# Side-chain preferences of a minibinder against a CENP-V/GFA domain

The target is a CENP-V/GFA domain-containing protein from Alphaproteobacteria, with the sequence: MKGHCLCGAVTITVPDINEVAVCHCATCRRWGGGPLFTVDHDGKLEIKGEDHIADYQSSDWAERAFCKTCGSHLYYHLKFHDHFALSAGLFQEADLSKLSQQIFIDEKAAYYDLANDTPMLTGEEAFAAFEAANGESD

The starting design is a minibinder of 63 residues: GGSDEEEIIRLRIELQELRQYLFVLYMLLHKSKDPEKRKQYRREIRGVKARIEAVEERIKELQ

The predicted pose of the binder on its target:
């Protein structure tokens, strides 16, 4: 599937994905003005217009990318593991049909709720669920 | 004081970034079949959890 920024200077191509997650964390809300709806991608991105991308180094381990021309937010990037949380809004021509989960629900602003019937996890609930799954594997 | 308030703000920003990092590391661990990558993710998870605890303790000290 192909996505692009508002002005079209940046195009990103990833394998077809039909699930969207949403992050309600305070950092995502401060960055974009609301929760971040994401599609996850691991590995290198296929990008046209890389020279139009600006990166904010949000930490030693992560950066947040946006288009220099139009300001469109593109992705959160975990640098050392090539994990990308791509803005789902980039892929409006794709068949994105399912909101799969809401994460960091404990950090959601009080002025909105999503009508979707999804798992809603606090940060601690998500960490505990991952720990339980991995503990059983060990 | 005022310098404590600025430090609390910086620590809360770091805490938010650390929690995002922890979430992504757990997700990568869950998806990975590579024993060496899984070992690396577990090591990083332990380090991030320790830093989260230290930051939370420091915020308590300044409040």
């Amino acid at each position: 599937m192909k996505g692009h920024c508002l002005c079209g200077a940046v195009t990103i191509t990833v394998p077809d994905i039909n699930e969207v997650a949403v992050c309600h964390c305070a950092t995502c809300r401060r960055w974009g003005g609301g929760p971040l709806f994401t599609v996850d991608h691991d590995g290198k991105l296929e990008i046209k217009g890389e020279d139009h991308i600006a990166d904010y180094q949000s930490s030693d381990w992560a950066e947040r990318a946006f288009c220099k021309t139009c300001g469109s937010h593109l992705y959160y990037h975990l640098k050392f593991h090539d994990h990308f949380a791509l803005s789902a809004g980039l892929f409006q021509e794709a068949d994105l049909s399912k909101l799969s989960q809401q994460i960091f629900i404990d950090e959601k602003a009080a002025y909105y709720d999503l009508a979707n019937d999804t798992p809603m996890l606090t940060g601690e609930e998500a960490f505990a669920a991952f720990e339980a799954a991995n503990g059983e594997s060990d | 004081g005022g310098s404590d308030e600025e430090e609390i703000i910086r620590l809360r920003i770091e805490l938010q970034e650390l929690r995002q990092y922890l979430f992504v590391l757990y997700m990568l661990l869950h998806k990975s079949k590579d024993p060496e990558k899984r070992k690396q993710y577990r090591r990083e998870i332990r380090g991030v959890k320790a830093r989260i605890e230290a930051v939370e303790e420091r915020i308590k000290e300044l409040q």

The binder's first helix lies across two largely aromatic patches of the target. One comprises Trp61, Tyr76, Leu78, His81 and His83. The other comprises Ile103, Phe104, Ala126, Phe127 and Phe130, and is bordered by the acidic Asp106, Glu107, Glu124 and Glu131. The binder's second helix reaches target His81 and Glu131.

All structures and binding effects described here are predicted by computation, and none has been measured. Each mutant is made from, and compared with, the parent sequence, meaning the best design up to that point. Edited positions always belong to the binder.

## The first helix and the aromatic patches

The first mutant changes phenylalanine 23 to valine, valine 24 to leucine, tyrosine 26 to phenylalanine and arginine 42 to valine. Binder Phe23 nests among target Ile103, Phe104, Ala126 and Phe130, Val24 meets target Leu78 and His83, Tyr26 hydrogen-bonds to target Glu131, and Arg42 has no lasting partner. The combination is predicted to be harmful. Val23 retains only target Phe104 and Ala126, and Phe26 only Phe130. Reduced packing and the missing hydroxyl are plausible causes, although neither is isolated.

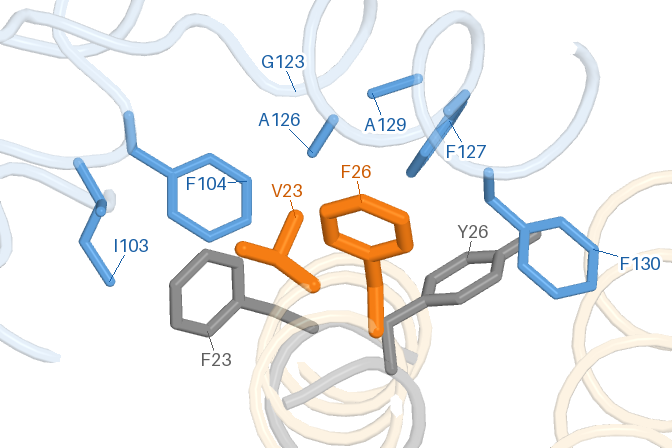
Phenylalanine 23 to valine and tyrosine 26 to phenylalanine near target Phe104 and Phe130, with old side chains gray, new ones orange and target residues blue. Only one of the repeated predictions is pictured each time, with dashes for its possible hydrogen bonds; the text counts only contacts that most of the models share.

The next edits are leucine 18 to arginine, arginine 19 to tyrosine, valine 24 to isoleucine and methionine 27 to threonine. Binder Leu18 rests on target Trp61, Val24 and Met27 touch target His83, and Arg19 forms salt bridges with target Asp106, Glu107 and Glu124. Predicted affinity falls. Tyr19 still lies against target Phe104 and Phe127 but offers the acids no positive charge, a likely cost, and Thr27 no longer reaches target His83.

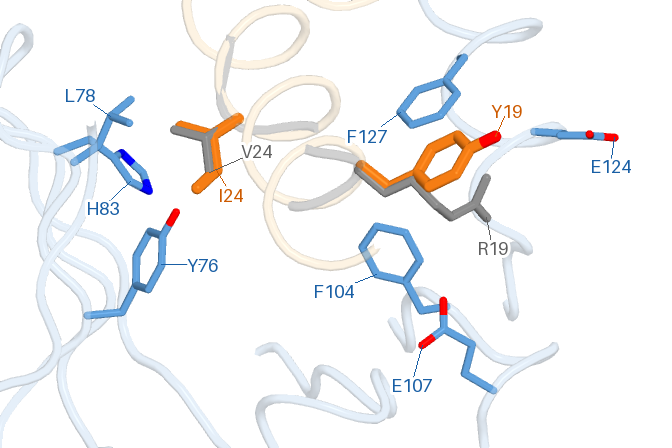
Arginine 19 to tyrosine and valine 24 to isoleucine, with target Leu78, Phe104, Glu107 and Glu124.

Leucine 18 to valine, leucine 22 to methionine, lysine 31 to histidine and lysine 49 to asparagine are made together. The leucines touch target Trp61 and Phe127, respectively, and the lysines pair with target Asp42 and Glu131. This mutant is far inferior by the score. It cannot be placed reliably on the target, so its contacts offer no explanation, though removing charge pairs while altering hydrophobic packing may be too much at once.

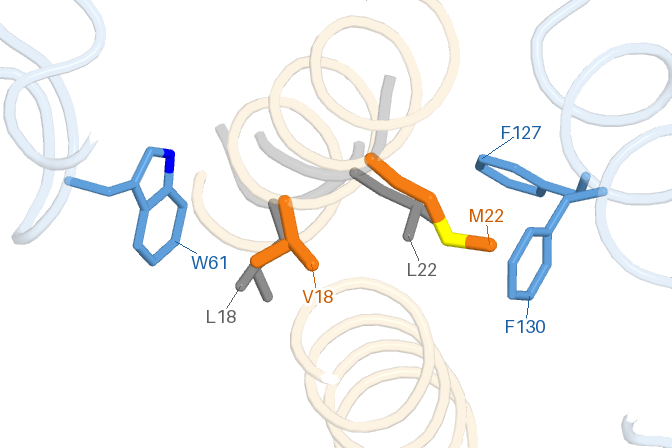
Leucine 22 to methionine and leucine 18 to valine, with target Trp61, Phe127 and Phe130.

Valine 24 to leucine, at target Leu78 and His83, is then paired with lysine 49 to arginine, at the salt bridge to target Glu131. The pair is predicted to be tolerated. Leu24 trades target His83 for Tyr76, and Arg49 preserves the bridge. This suggests that leucine was not the main problem in the first mutant.

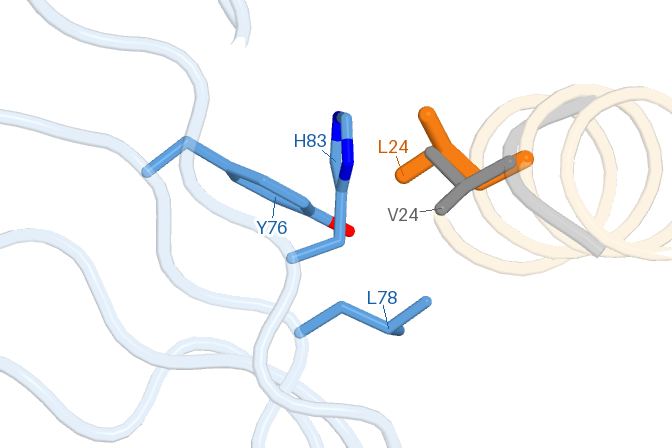
Valine 24 to leucine beside target Tyr76, Leu78 and His83.

Another mutant combines valine 24 to isoleucine, in the same pocket, with glutamine 40 to glutamate and tyrosine 41 to phenylalanine. Binder Gln40 grazes target His81, while Tyr41 leans against it. Predicted affinity is essentially unchanged, and the starting design remains the parent sequence. Ile24 adds target Tyr76 and Phe41 keeps His81, so the hydroxyl at binder position 41 appears dispensable.

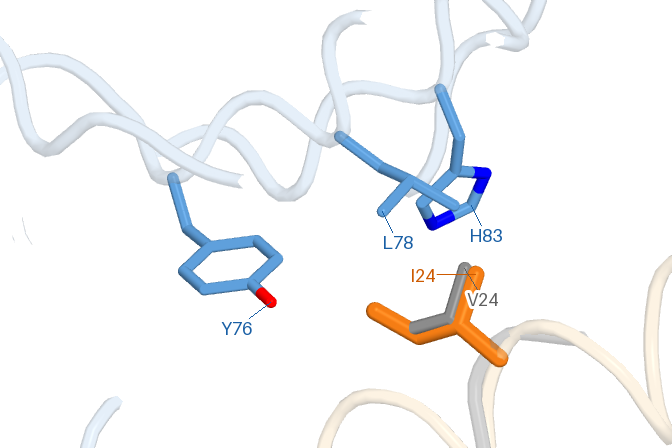
Valine 24 to isoleucine beside target Tyr76, Leu78 and His83.

## The middle of the first helix and its flanks

Glutamine 20 to valine and histidine 30 to threonine replace residues that touch target Tyr76 and Phe130, respectively. The edits are predicted to be advantageous, and both enter the parent sequence. Each keeps its contact, while Val20 adds target Cys25 and Thr30 hydrogen-bonds to target Asn134. Binder Arg38 and Arg42 also engage target Asp138 and the Asn134 backbone. Either a better nonpolar fit at position 20 or these polar links could explain the gain.

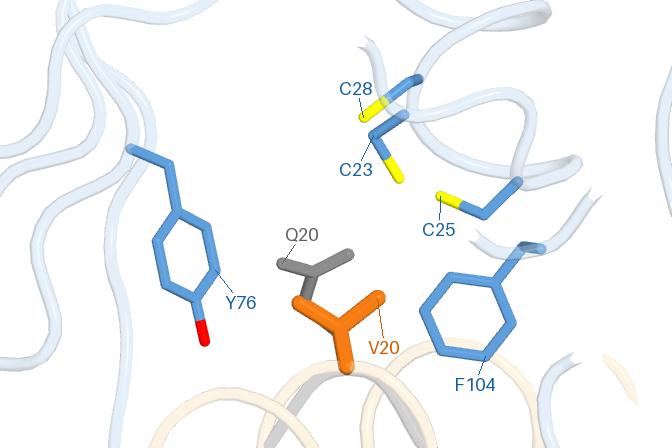
Glutamine 20 to valine among target Cys25, Tyr76 and Phe104.

On this background come leucine 18 to methionine, tyrosine 21 to arginine and phenylalanine 23 to threonine. Binder Leu18 and Tyr21 share target Trp61, Tyr21 also covers target Leu78, and Phe23 occupies the patch around target Phe104. The set is predicted to be damaging. Met18 and Arg21 stay on the tryptophan, but Thr23 only skims its neighbours. A small polar side chain is probably a poor substitute for a ring on this hydrophobic surface.

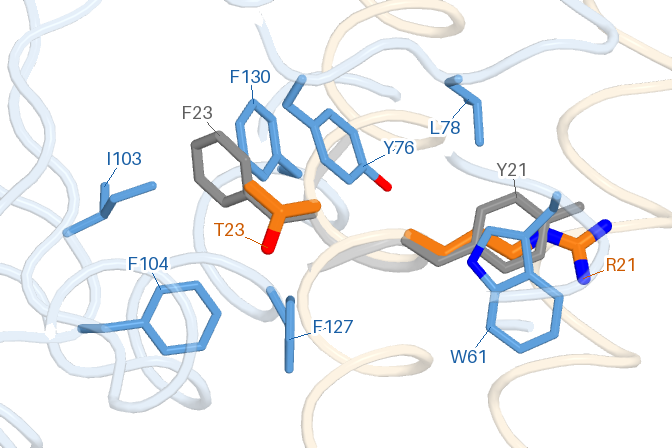
Phenylalanine 23 to threonine and tyrosine 21 to arginine, with target Trp61, Leu78, Phe104 and Phe130.

The following mutant carries isoleucine 9 to arginine, glutamate 14 to arginine, glutamine 16 to threonine and phenylalanine 23 to tyrosine. The first two positions lack stable contacts, Gln16 touches target Ala26, and Phe23 sits in its hydrophobic patch. Predicted affinity rises, and all four edits are kept. Tyr23 preserves the ring's packing and adds a hydrogen bond to target Gln101, while Thr16 meets target Cys25 and bonds to Glu107. These bonds are plausible contributors, but no single edit can be credited.

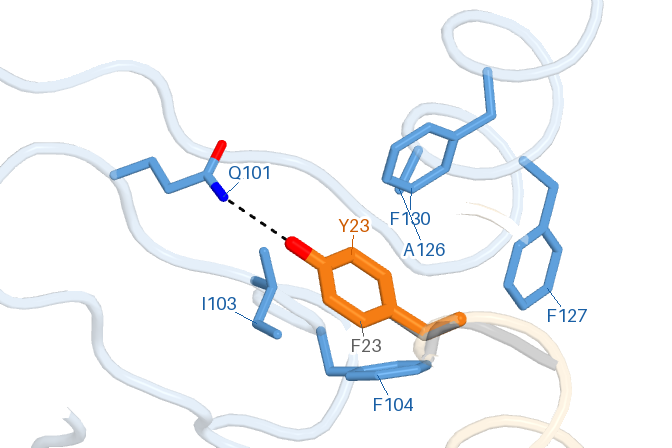
Phenylalanine 23 to tyrosine near target Gln101, Ile103, Phe104 and Phe130.

## Around the target's Trp61 and His81 loops

Tyrosine 21 to arginine, at target Trp61 and Leu78, is now combined with tyrosine 41 to phenylalanine, at target His81. The pair is predicted to be harmless, but is not adopted. Arg21 gives up the leucine and keeps the tryptophan, whose ring can favour a nearby cation. The earlier loss involving Arg21 therefore more likely came from position 23 or 18.

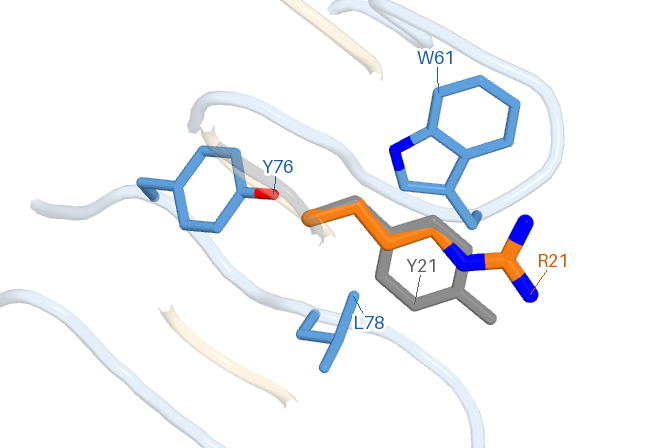
Tyrosine 21 to arginine beside target Trp61, Tyr76 and Leu78.

The next mutant changes leucine 25 to histidine, arginine 38 to leucine and tyrosine 41 to histidine. Binder Leu25 brushes target His81, Tyr41 rests on it, and Arg38 now hydrogen-bonds to target Asn134. Predicted affinity falls sharply. Both new histidines touch target His81, but Leu38 finds no partner, and binder Thr16, Arg42 and Glu44 lose hydrogen bonds. Clustering histidines may unsettle this region, and losing the arginine may compound the effect.

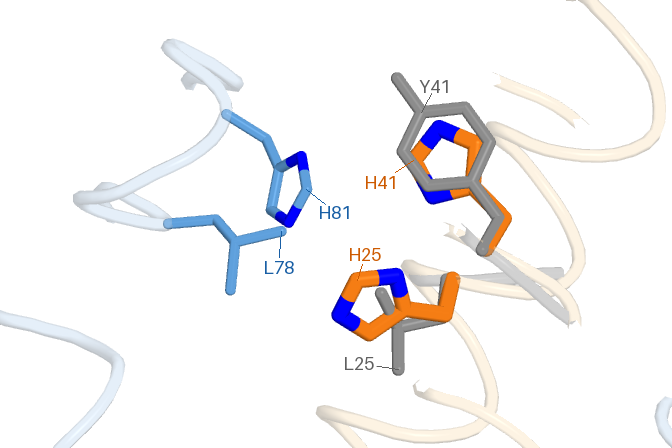
Leucine 25 to histidine and tyrosine 41 to histidine near target Leu78 and His81.

Arginine 14 to tyrosine, glutamate 36 to lysine, tyrosine 41 to phenylalanine and glutamate 44 to leucine follow. Binder Arg14 lightly touches target Ser59 and Trp61, Glu36 is unengaged, and Tyr41 and Glu44 meet target His81, the latter with a hydrogen bond. By the score, the mutant is level with the parent sequence. Tyr14 settles against target Trp61, perhaps offsetting the bond that Leu44 cannot make.

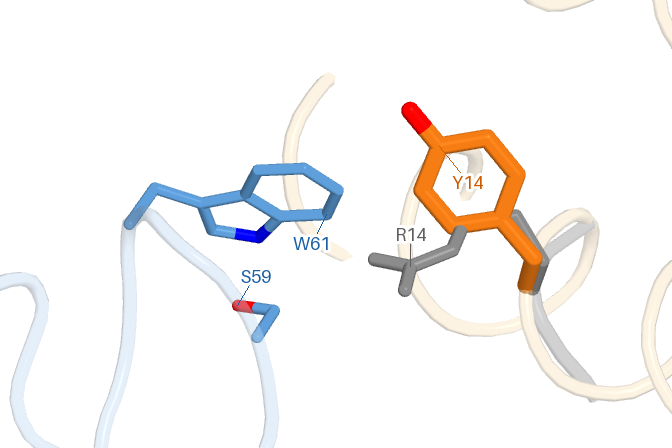
Arginine 14 to tyrosine beside target Ser59 and Trp61.

Glutamate 17 to glutamine and valine 20 to leucine alter one residue lying on target Trp61 and another among target Cys25, Tyr76 and Phe104. The edits are predicted to be tolerated, without gain. Gln17 bonds to the backbone of target Ser58, whereas Leu20 keeps only target Tyr76, so a benefit and a cost may cancel.

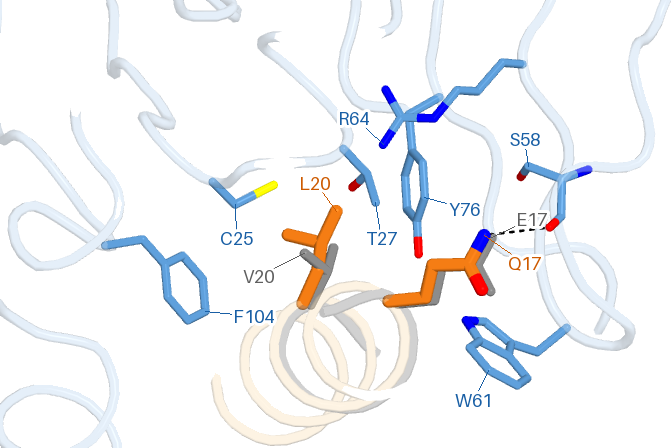
Valine 20 to leucine and glutamate 17 to glutamine, with target Ser58, Trp61 and Tyr76.

## The polar rim and the adjoining core

Threonine 16 to serine is made alongside proline 35 to arginine and lysine 39 to arginine. Of the old residues, only Thr16 engages the target, at Cys25 and Glu107. Predicted affinity holds steady. Ser16 loses the cysteine contact but keeps the hydrogen bond, suggesting that the threonine methyl group matters little.

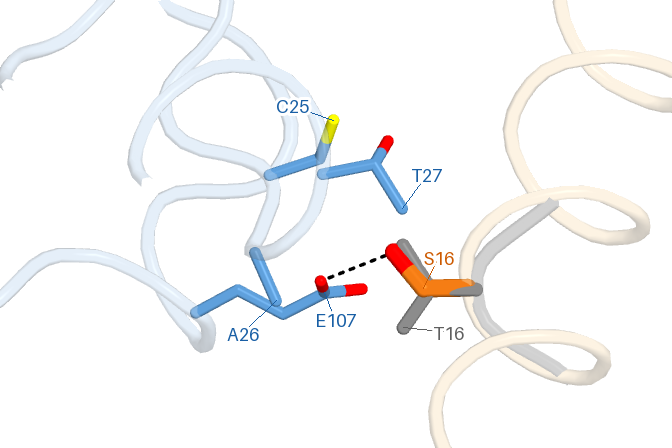
Threonine 16 to serine near target Cys25, Thr27 and Glu107.

Another mutant changes isoleucine 13 to threonine, glutamate 17 to glutamine, valine 24 to tryptophan and tyrosine 26 to arginine. On the target, the isoleucine grazes Thr27, the glutamate touches Trp61, the valine meets Leu78 and His83, and the tyrosine spans Phe127, Phe130 and Glu131. The result is inferior by the score. Arg26 retains only target Phe127. Trp24 reaches further, to target Asp40 and Tyr76, but binder Val20, Tyr23 and Met27 each lose packing. Crowding at position 24 and loss of the ring at 26 are both credible causes.

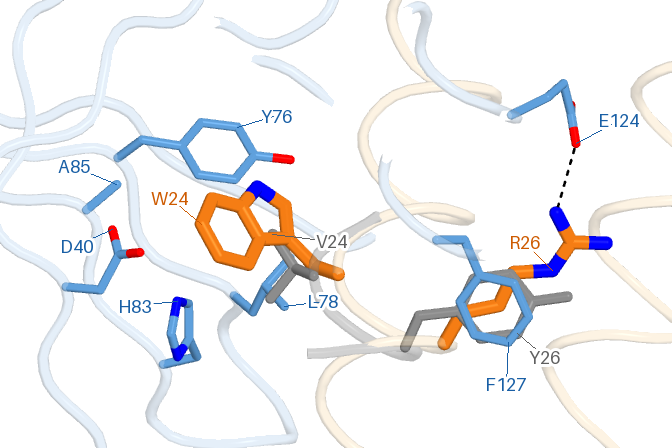
Valine 24 to tryptophan and tyrosine 26 to arginine, with target Asp40, Tyr76, His83 and Phe127.

Proline 35 to arginine, glutamate 36 to lysine and glutamine 40 to glutamate affect second-helix residues whose only contact is a faint one between Gln40 and target His81. They are predicted to be harmless, and the parent sequence stands. The new side chains remain just as detached, which probably explains why their charges make little difference.

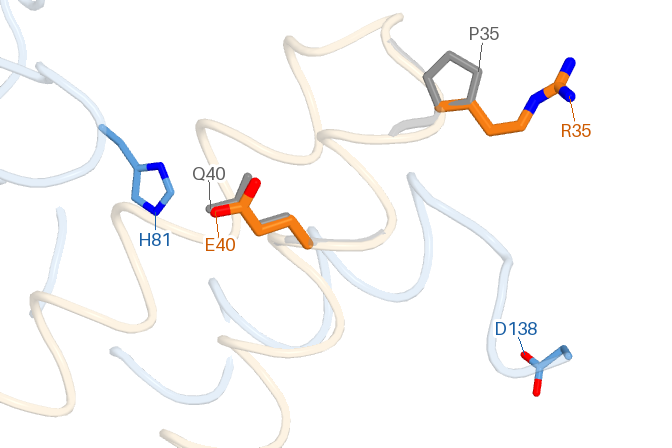
Glutamine 40 to glutamate and proline 35 to arginine, with target His81 and Asp138.

Glutamate 17 to lysine, lysine 39 to arginine and glutamate 56 to arginine come next. Binder Glu17 lies on target Trp61, and the other two have no persistent partner. The combination is predicted to be helpful and becomes the parent sequence. Lys17 meets target Thr27 and bonds to the Ser58 backbone, while Arg56 forms a salt bridge with target Glu124. Arg39 stays unengaged and has already appeared in a neutral mutant, so positions 17 and 56 are the likelier sources of the gain.

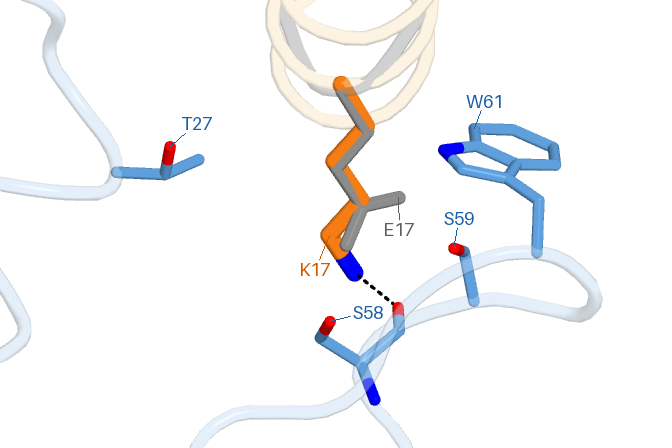
Glutamate 17 to lysine near target Thr27, Ser58 and Trp61.

Tyrosine 21 to tryptophan, valine 24 to threonine, arginine 42 to isoleucine and arginine 51 to asparagine are then combined. Binder Tyr21 and Val24 share target Leu78, and Arg51 brushes target Trp61. Arg42 bonds to the backbone of target Asn134 and Gly135 and touches Asp138. Predicted affinity falls. Trp21 and Thr24 keep their predecessors' partners, but Ile42 and Asn51 disengage. The lost backbone bonds are a likely cost, although a hydroxyl at position 24 may also be unfavourable.

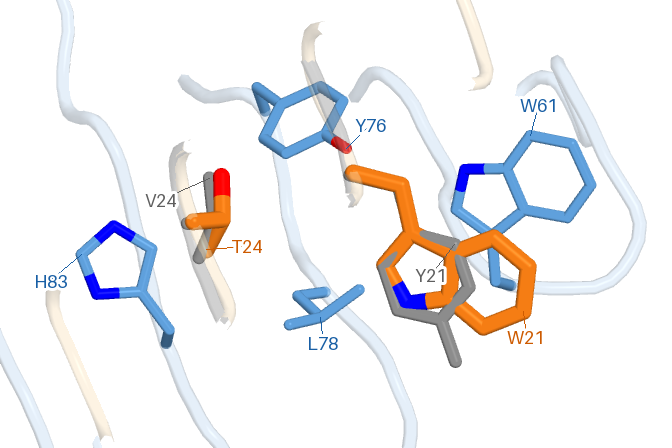
Tyrosine 21 to tryptophan and valine 24 to threonine, with target Trp61, Leu78 and His83.

A further mutant carries valine 20 to lysine, glutamine 40 to tyrosine and arginine 42 to asparagine. Binder Val20 sits among target Cys25, Tyr76 and Phe104, Gln40 skims target His81, and Arg42 holds the target backbone. These edits are predicted to be damaging. Lys20 now touches target Cys28 and Tyr76, Tyr40 leans on target His81, and Asn42 keeps only target Asp138. A charge in a largely nonpolar pocket and the missing backbone bonds could each contribute.

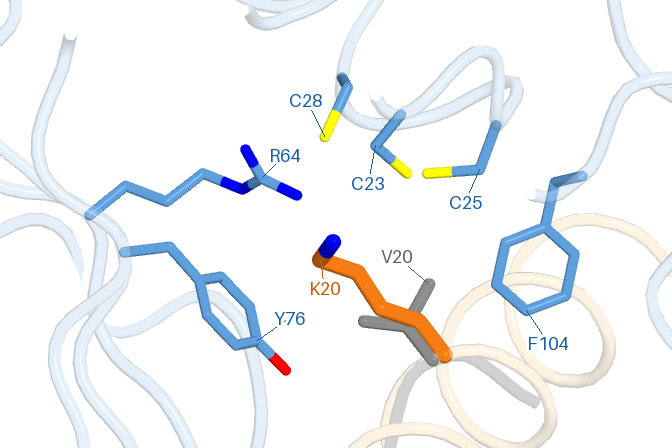
Valine 20 to lysine among target Cys25, Cys28, Tyr76 and Phe104.

## The interface as a whole

The best design overall has the sequence: GGSDEEEIRRLRIRLTKLRVYLYVLYMLLTKSKDPEKRRQYRREIRGVKARIEAVRERIKELQ

It differs from the start at binder Arg9, Arg14, Thr16, Lys17, Val20, Tyr23, Thr30, Arg39 and Arg56. It is far superior to the starting design by the score, and its interface is modelled with confidence.

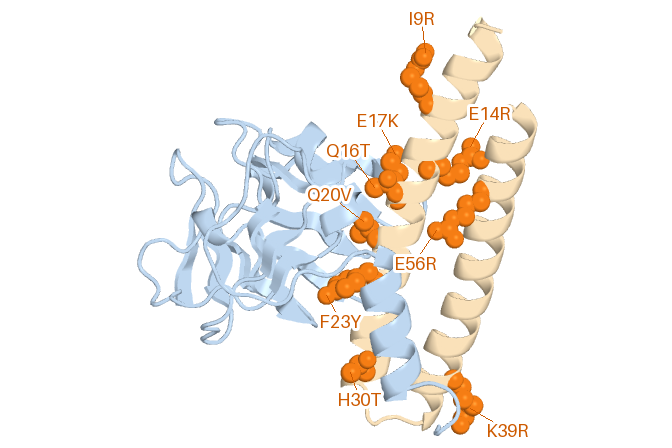
The final complex, with the target pale blue, the binder pale orange and side chains that differ from the start as orange spheres.

The predictions favour a first helix with a well-fitted hydrophobic face, although every preference is inferred from edits made in groups. Binder positions 23 and 26 suit tyrosines, whose rings cover the target's phenylalanines while their hydroxyls can bond to target Gln101 and Glu131. Positions 20 and 24 suit aliphatic side chains of modest size, and leucines at 18 and 22 cover target Trp61 and Phe127. There is latitude at position 21, which accepts arginine, and at 41, which accepts phenylalanine.

Around this core, the predictions favour positive charges and hydrogen-bond donors that reach a specific partner. Binder Arg19, Lys31, Lys49 and Arg56 pair with target acids, Thr16 and Lys17 bond to target Glu107 and Ser58, and Thr30, Arg38 and Arg42 hold the target near Asn134. Charge edits at the detached positions 35, 36 and 39 appear to offer little. The changes to avoid, because they accompany lower predicted affinity, are removing the rings at 23 or 26, placing lysine at 20, making 24 very bulky or polar, clustering histidines against target His81, and replacing the arginines at 19, 38 and 42 or the lysines at 31 and 49 with uncharged residues.